# Side-chain chemistry of a minibinder against a RapZ domain

The site on this RapZ C-terminal domain-containing protein from Planctomycetota poses a mixed chemical problem: a binder must accommodate positive charges, exposed hydrophobic side chains and polar backbone groups on one surface. The starting design is a 66-residue, three-helix minibinder. All structures and binding effects here are computed estimates, not measurements.

Target sequence: MDRPRRLTLMTFGFKYGSPNTNYYFDVSFLKNPAREAQWGLFASPDETMREWVLSQPLCQSFLDTAVPLIRLLLEADDDVRIGLGCNSGRHRSVIVANELARRLKDDNVCVRIVNREEVVQ

Starting design: GPEFESAREKEIFNEFLDLFKEDGDDYDKFMEIMEDKLDLMNRAERKVLRKFVEYLERRYGRRRRR

Computed backbone of the complex, before any changes:
């Protein structure tokens, strides 16, 4: 199309309050990698953690459903802002946001990710 | 609760608390996971873990056996 669409994916932790976005999804239904022994409590998502989260069947089902939904929203609005939340906002929401961006990227859609909880105190 | 000198240490403590509660307050399961993570922790995280374990033992204490 001749007008670019803007998609903002904002990751957040529900324990810190939800952001003011048009929509949001709670991805806390995904198994929490921070409970797994193989990753540090505050480790940034690495490739193995990304693969582990994305391989969860509910994660694939969510992505398969959310991508066409978000494409519909982008047809209706030039500027769509979507929150992606889990409890602390550090792992699951970030991994899902990155994968959504990868699937939704095209010549007419500018996808921006804002990871709200990555600011170090 | 425990006293901490830094916001970072308070954040670490709260993350341990969140993980403990997510497992249904299961002390043995939490300790098993944390023991496997020790090699991945920095000095500050190990310090706070010791304080968190002491906090759990006071609040959810185990009977001493001989």
């Amino acid at each position: 199309m001749d007008r670019p669409r803007r998609l903002t994916l904002m990751t957040f932790g529900f324990k810190y309050g939800s952001p003011n976005t048009n929509y949001y999804f709670d991805v806390s239904f995904l198994k929490n990698p921070a409970r797994e022994a193989q990753w540090g409590l505050f480790a940034s998502p690495d490739e193995t953690m990304r693969e582990w989260v994305l391989s969860q069947p509910l994660c694939q089902s969510f992505l398969d459903t959310a991508v066409p939904l978000i494409r519909l929203l982008l047809e209706a609005d030039d500027d769509v802002r979507i929150g992606l939340g889990c409890n602390s906002g550090r792992h699951r929401s970030v991994i899902v946001a990155n994968e959504l961006a990868r699937r939704l990227k095209d010549d007419n859609v500018c996808v921006r990710i804002v990871n709200r909880e990555e600011v170090v105190q | 609760g425990p006293e901490f000198e830094s916001a970072r240490e308070k954040e670490i403590f709260n993350e341990f608390l969140d993980l403990f509660k997510e497992d249904g307050d299961d002390y043995d399961k939490f300790m098993e996971i944390m023991e496997d993570k020790l090699d991945l922790m920095n000095r500050a995280e190990r310090k706070v873990l010791r304080k968190f374990v002491e906090y759990l033992e006071r609040r959810y204490g185990r009977r001493r056996r001989r």

Each mutant is made from, and compared with, the working design, the best so far. Residues belong to the binder unless marked as the target's.

## Mutant 1

Glu15→Arg + Phe16→Trp + Asp36→Asn scores below the starting design and yields no reliable binding mode. Originally, Glu15 pairs with target Lys15 and lies against target Leu41 and Phe42, while Phe16 meets target Leu41 and Asp36 target Ala37. Charge reversal beside the lysine is a plausible cause, though the mutations are not separated.

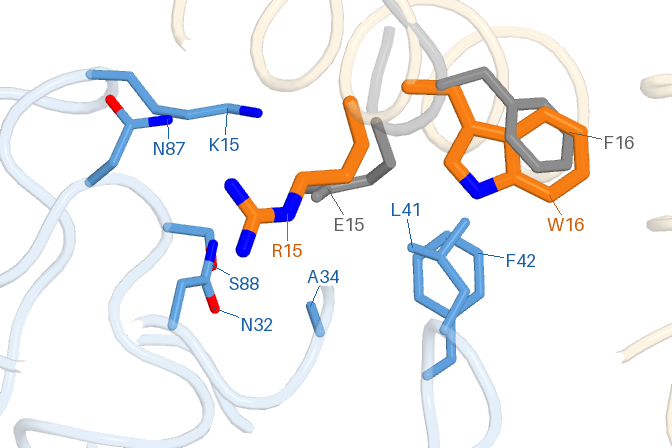
Glu15→Arg and Phe16→Trp overlaid on the earlier pose near target Lys15, Leu41 and Phe42, with old side chains gray, new ones orange and target residues blue. The close-ups each come from a single predicted structure, whose polar contacts are dashed; the description keeps to bonds found in a majority of the models.

## Mutant 2

With Glu11→Asp + Asp23→Met + Lys37→Leu, predicted affinity falls, and placement is uncertain. In the starting design, Glu11 and Asp23 form salt bridges with target Arg90 and Arg35, respectively. Lys37 hydrogen-bonds to the backbone of target Ala34, Glu36 and Trp39, which a leucine side chain cannot do.

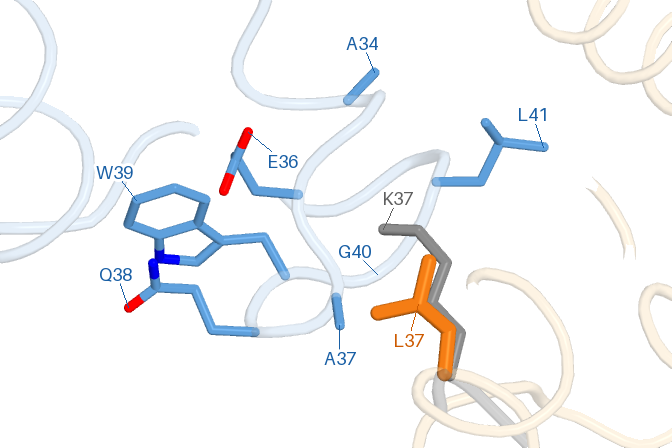
Lys37→Leu overlaid on the earlier pose beside target Ala34, Glu36 and Trp39.

## Mutant 3

Ile12→Glu + Glu15→Ile is inferior by the score and has no dependable pose. The exchange puts a charge where Ile12 covers target Phe42 and removes the acid facing target Lys15, so both positions probably become mismatched.

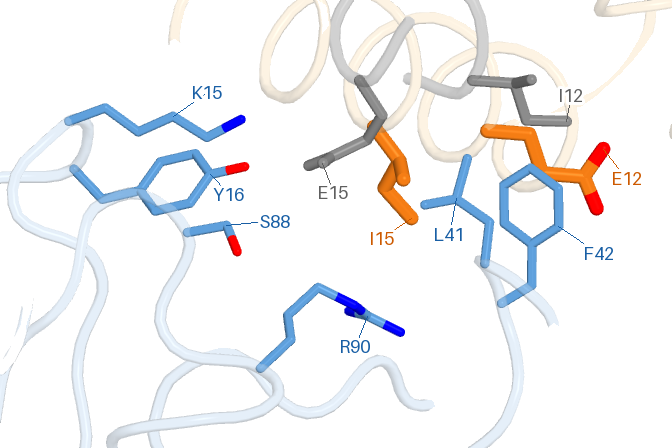
Glu15→Ile and Ile12→Glu near target Lys15, Leu41 and Phe42.

## Mutant 4

For Asp23→Phe + Glu45→Gln, predicted affinity is lower, again without a trustworthy pose. Glu45 only grazes target Phe42, so replacing the salt bridge to target Arg35 with a bulky ring seems the larger disturbance.

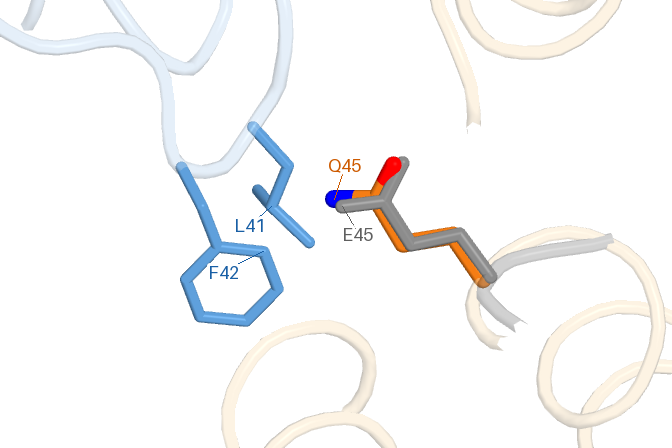
Glu45→Gln overlaid on the earlier pose near target Leu41 and Phe42.

## Mutant 5

Asp23→Leu + Asp36→Lys scores above the starting design and becomes the working design. Leu23 rests against target Arg35 in place of the salt bridge, and Lys36 keeps the contact with target Ala37. Glu22 gains a backbone hydrogen bond with target Arg35, while Arg8 and Glu11 leave target Phe42 and Leu19 leaves target Leu41. Arginine's hydrocarbon stem can accept a nonpolar neighbor, but either mutation could supply the gain.

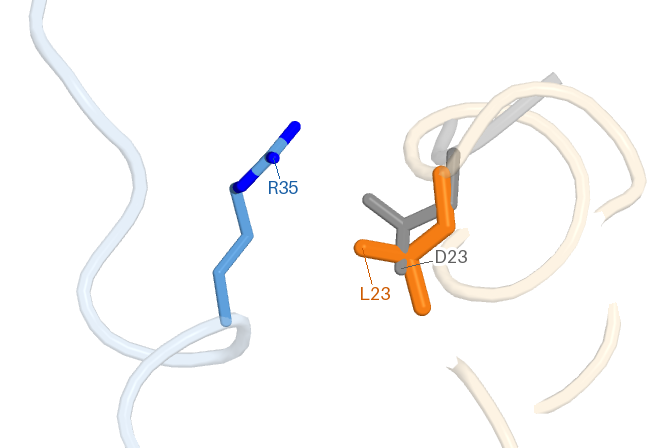
Asp23→Leu beside target Arg35.

## Mutant 6

Predicted affinity decreases sharply with Leu19→Val + Lys37→Met, and the binder cannot be placed reliably. Valine has less reach than Leu19, which contacts target Ala34 and Arg35. Methionine approximates lysine's shape but lacks the ammonium group that bonds to the target backbone.

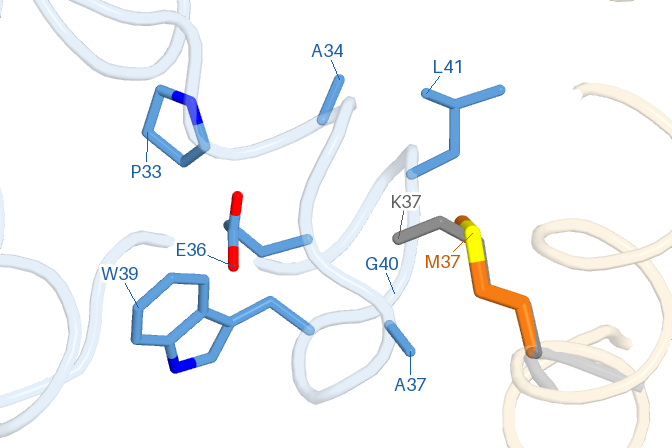
Lys37→Met overlaid on the earlier pose near target Ala34, Glu36 and Trp39.

## Mutant 7

Ile33→Leu raises predicted affinity and is carried forward. Isoleucine only brushes target Ala34 and Arg35, whereas leucine sits against target Arg35 and Ala37. Branching farther from the backbone apparently fits this surface better, even though Glu22 loses its backbone hydrogen bond with target Arg35.

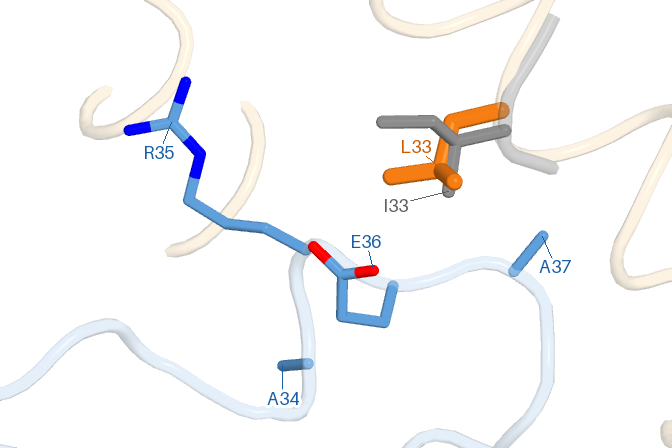
Ile33→Leu beside target Ala34, Arg35 and Ala37.

## Mutant 8

Asp18→Asn + Lys36→Leu + Lys37→Tyr scores far below the working design, with no credible pose. Neutralizing Asp18, which also hydrogen-bonds to target Asn87, removes a salt bridge to target Lys15. Lys36, next to target Ala37, loses its charge, and tyrosine is unlikely to reproduce the backbone bonding of Lys37.

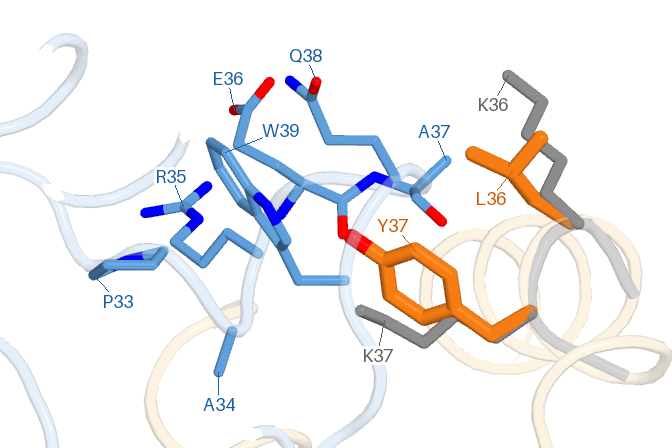
Lys37→Tyr and Lys36→Leu overlaid on the earlier pose along target residues Pro33 to Trp39.

## Mutant 9

Asn14→Leu + Leu33→Val brings a large fall in predicted affinity. Position 14 stays at the fringe of target Lys15, but Val33 only skims target Arg35 and Ala37. This agrees with a need for leucine's reach at 33, although Leu14 may contribute.

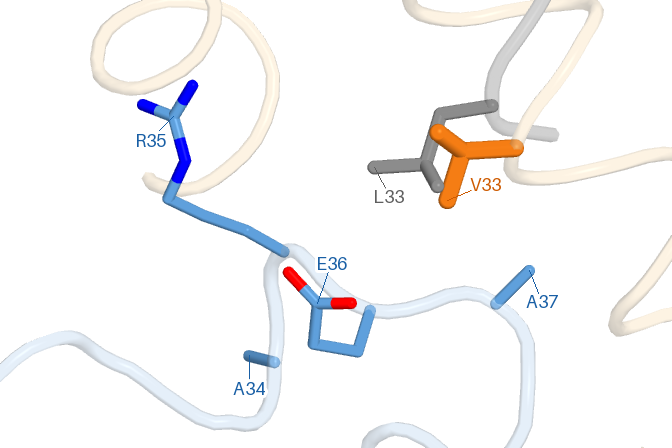
Leu33→Val beside target Arg35 and Ala37.

## Mutant 10

Leu23→Ile leaves predicted affinity essentially unchanged and is not adopted. Both isomers make only marginal contact with target Arg35 in this comparison, which may be why branching matters little here.

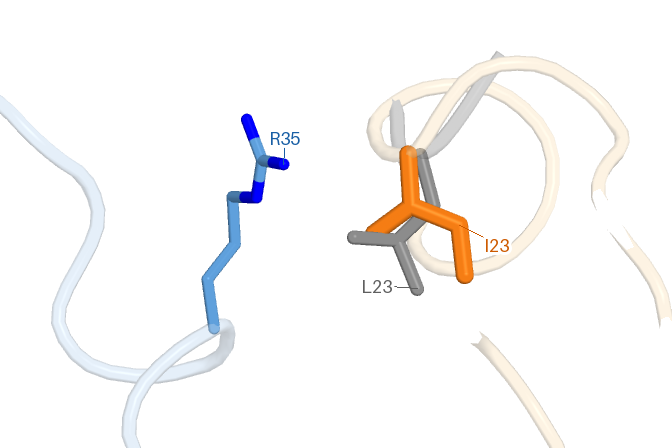
Leu23→Ile beside target Arg35.

## Mutant 11

Lys29→Glu + Leu40→Tyr + Leu49→Phe is superior by the score and becomes the working design. Glu29 turns a likely repulsion from target Arg35 into a salt bridge. Tyr40 keeps leucine's contacts with target Trp39 and Gly40, extends to target Gln38 and hydrogen-bonds to its backbone. Position 49 stays off the interface. Elsewhere, Phe16 gains contact with target Phe42, and Glu15 loses a hydrogen bond to target Ser88. Glu29 and Tyr40 both offer plausible explanations, but neither is isolated.

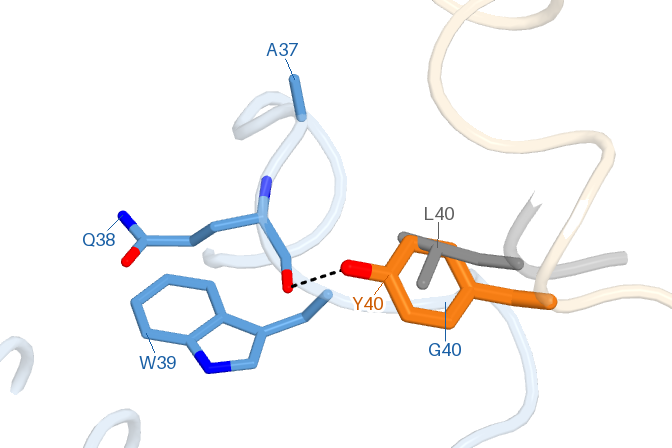
Leu40→Tyr beside target Gln38, Trp39 and Gly40.

## Mutant 12

Glu45→Gln + Arg65→Lys scores level with the working design and is set aside. Acid and amide both lie against target Phe42, position 65 in the tail has no lasting target contact, and Leu19 loses touch with target Arg35.

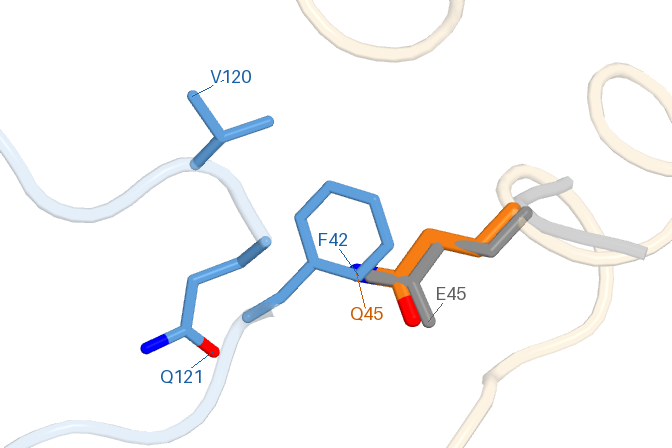
Glu45→Gln near target Phe42, Val120 and Gln121.

## Mutant 13

Predicted affinity decreases with Leu23→Phe + Glu45→Gln. The new side chains retain the contacts with target Arg35 and Phe42, respectively, but Glu22 no longer rests on the arginine. Since Gln45 is tolerated in mutant 12, the ring at 23 is the likelier cause, perhaps through crowding.

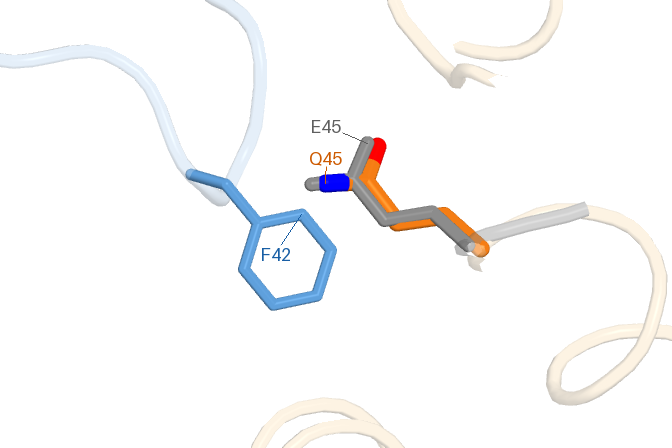
Glu45→Gln beside target Phe42.

## Mutant 14

For Asp39→Lys + Glu45→Gln, predicted affinity is higher, and both mutations are kept. Position 45 still meets target Phe42, and neither residue at 39 engages the target consistently. Comparison with mutant 12 suggests a role for Lys39, alone or with Gln45, but the contacts do not explain the gain.

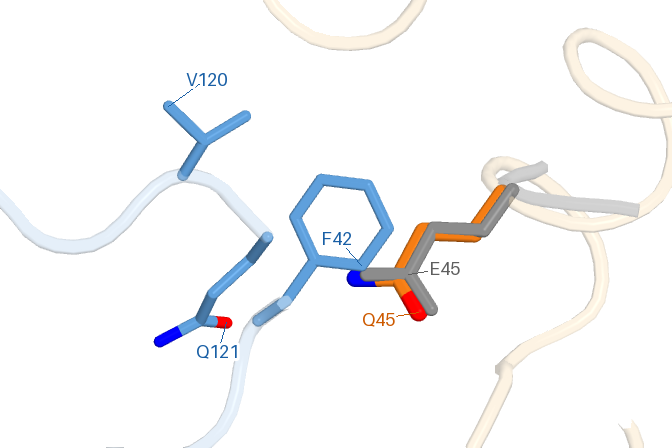
Glu45→Gln with target Phe42, Val120 and Gln121.

## Mutant 15

Leu17→Met makes no appreciable difference to predicted affinity and is not retained. Neither hydrophobic side chain at this first-helix position has a stable target contact.

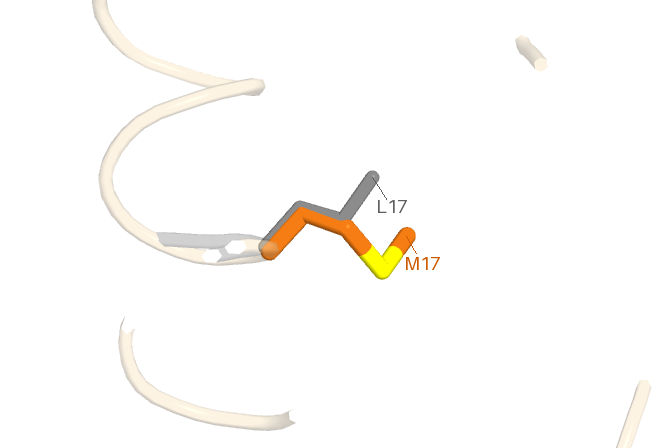
Leu17→Met, with no target residue close enough to draw.

## Mutant 16

Lys47→Arg scores about the same, so the working design stands. The mutation preserves a positive charge on the third helix, off the interface.

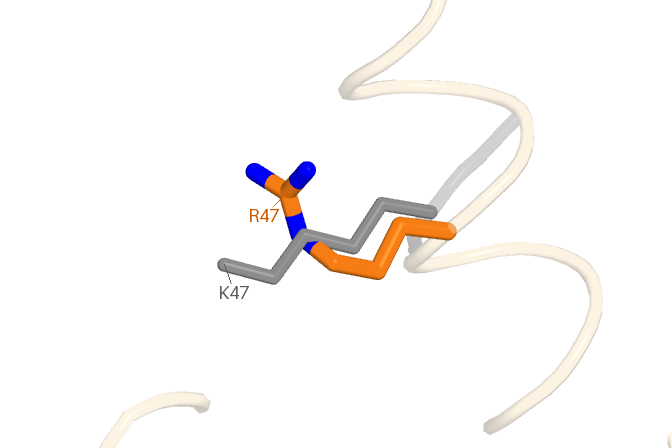
Lys47→Arg, with no target residue in drawing range.

## Mutant 17

With Arg64→Tyr, predicted affinity holds steady, and arginine stays. Neither the charged nor the aromatic side chain at this tail position makes persistent contact with the target.

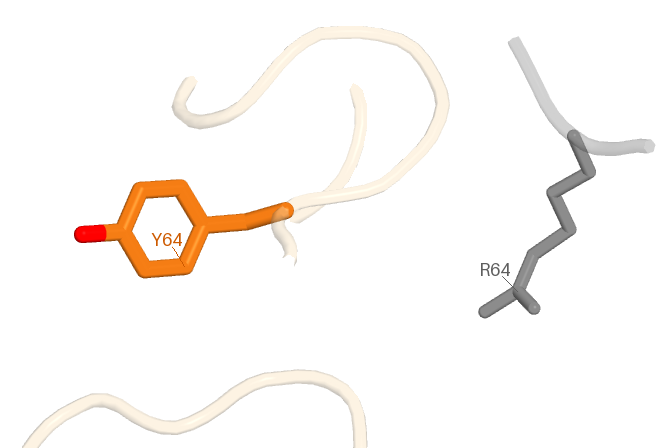
Arg64→Tyr, with the old binder overlaid on the new pose and no target residue near enough to draw.

## What this target wants from a binder

The best design is mutant 14, which scores far above the start and has a confidently predicted interface. It carries Asp23→Leu + Lys29→Glu + Ile33→Leu + Asp36→Lys + Asp39→Lys + Leu40→Tyr + Glu45→Gln + Leu49→Phe.

Final design: GPEFESAREKEIFNEFLDLFKELGDDYDEFMELMEKKLKYMNRAQRKVFRKFVEYLERRYGRRRRR

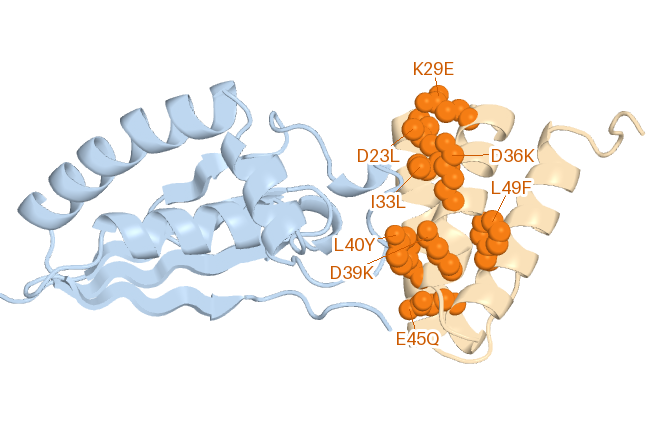
The final complex, with the target pale blue, the binder pale orange and side chains that differ from the start as orange spheres.

On the first helix, the predictions favor acids facing the target's positive charges: Glu15 pairs with target Lys15 and Arg90, and Asp18 with target Lys15. Glu11 and Glu22 hydrogen-bond to target Tyr16 and Asn32, respectively. Hydrophobic Ile12, Phe16 and Leu19 together cover target Leu41 and Phe42, with Gln45 of the third helix alongside.

Around target Arg35, the favored arrangement combines an acid at 29, leucine at 33 and a medium-sized aliphatic residue at 23. Along the adjoining target loop, Lys36 contacts target Ala37, while Lys37 and Tyr40 hydrogen-bond to the backbone.

The predictions argue against replacing Lys37, removing the acids at 15 or 18, placing a charge at 12 or phenylalanine at 23, and shortening Leu19 or Leu33. These cautions all rest on combined mutations, so individual effects remain inferred.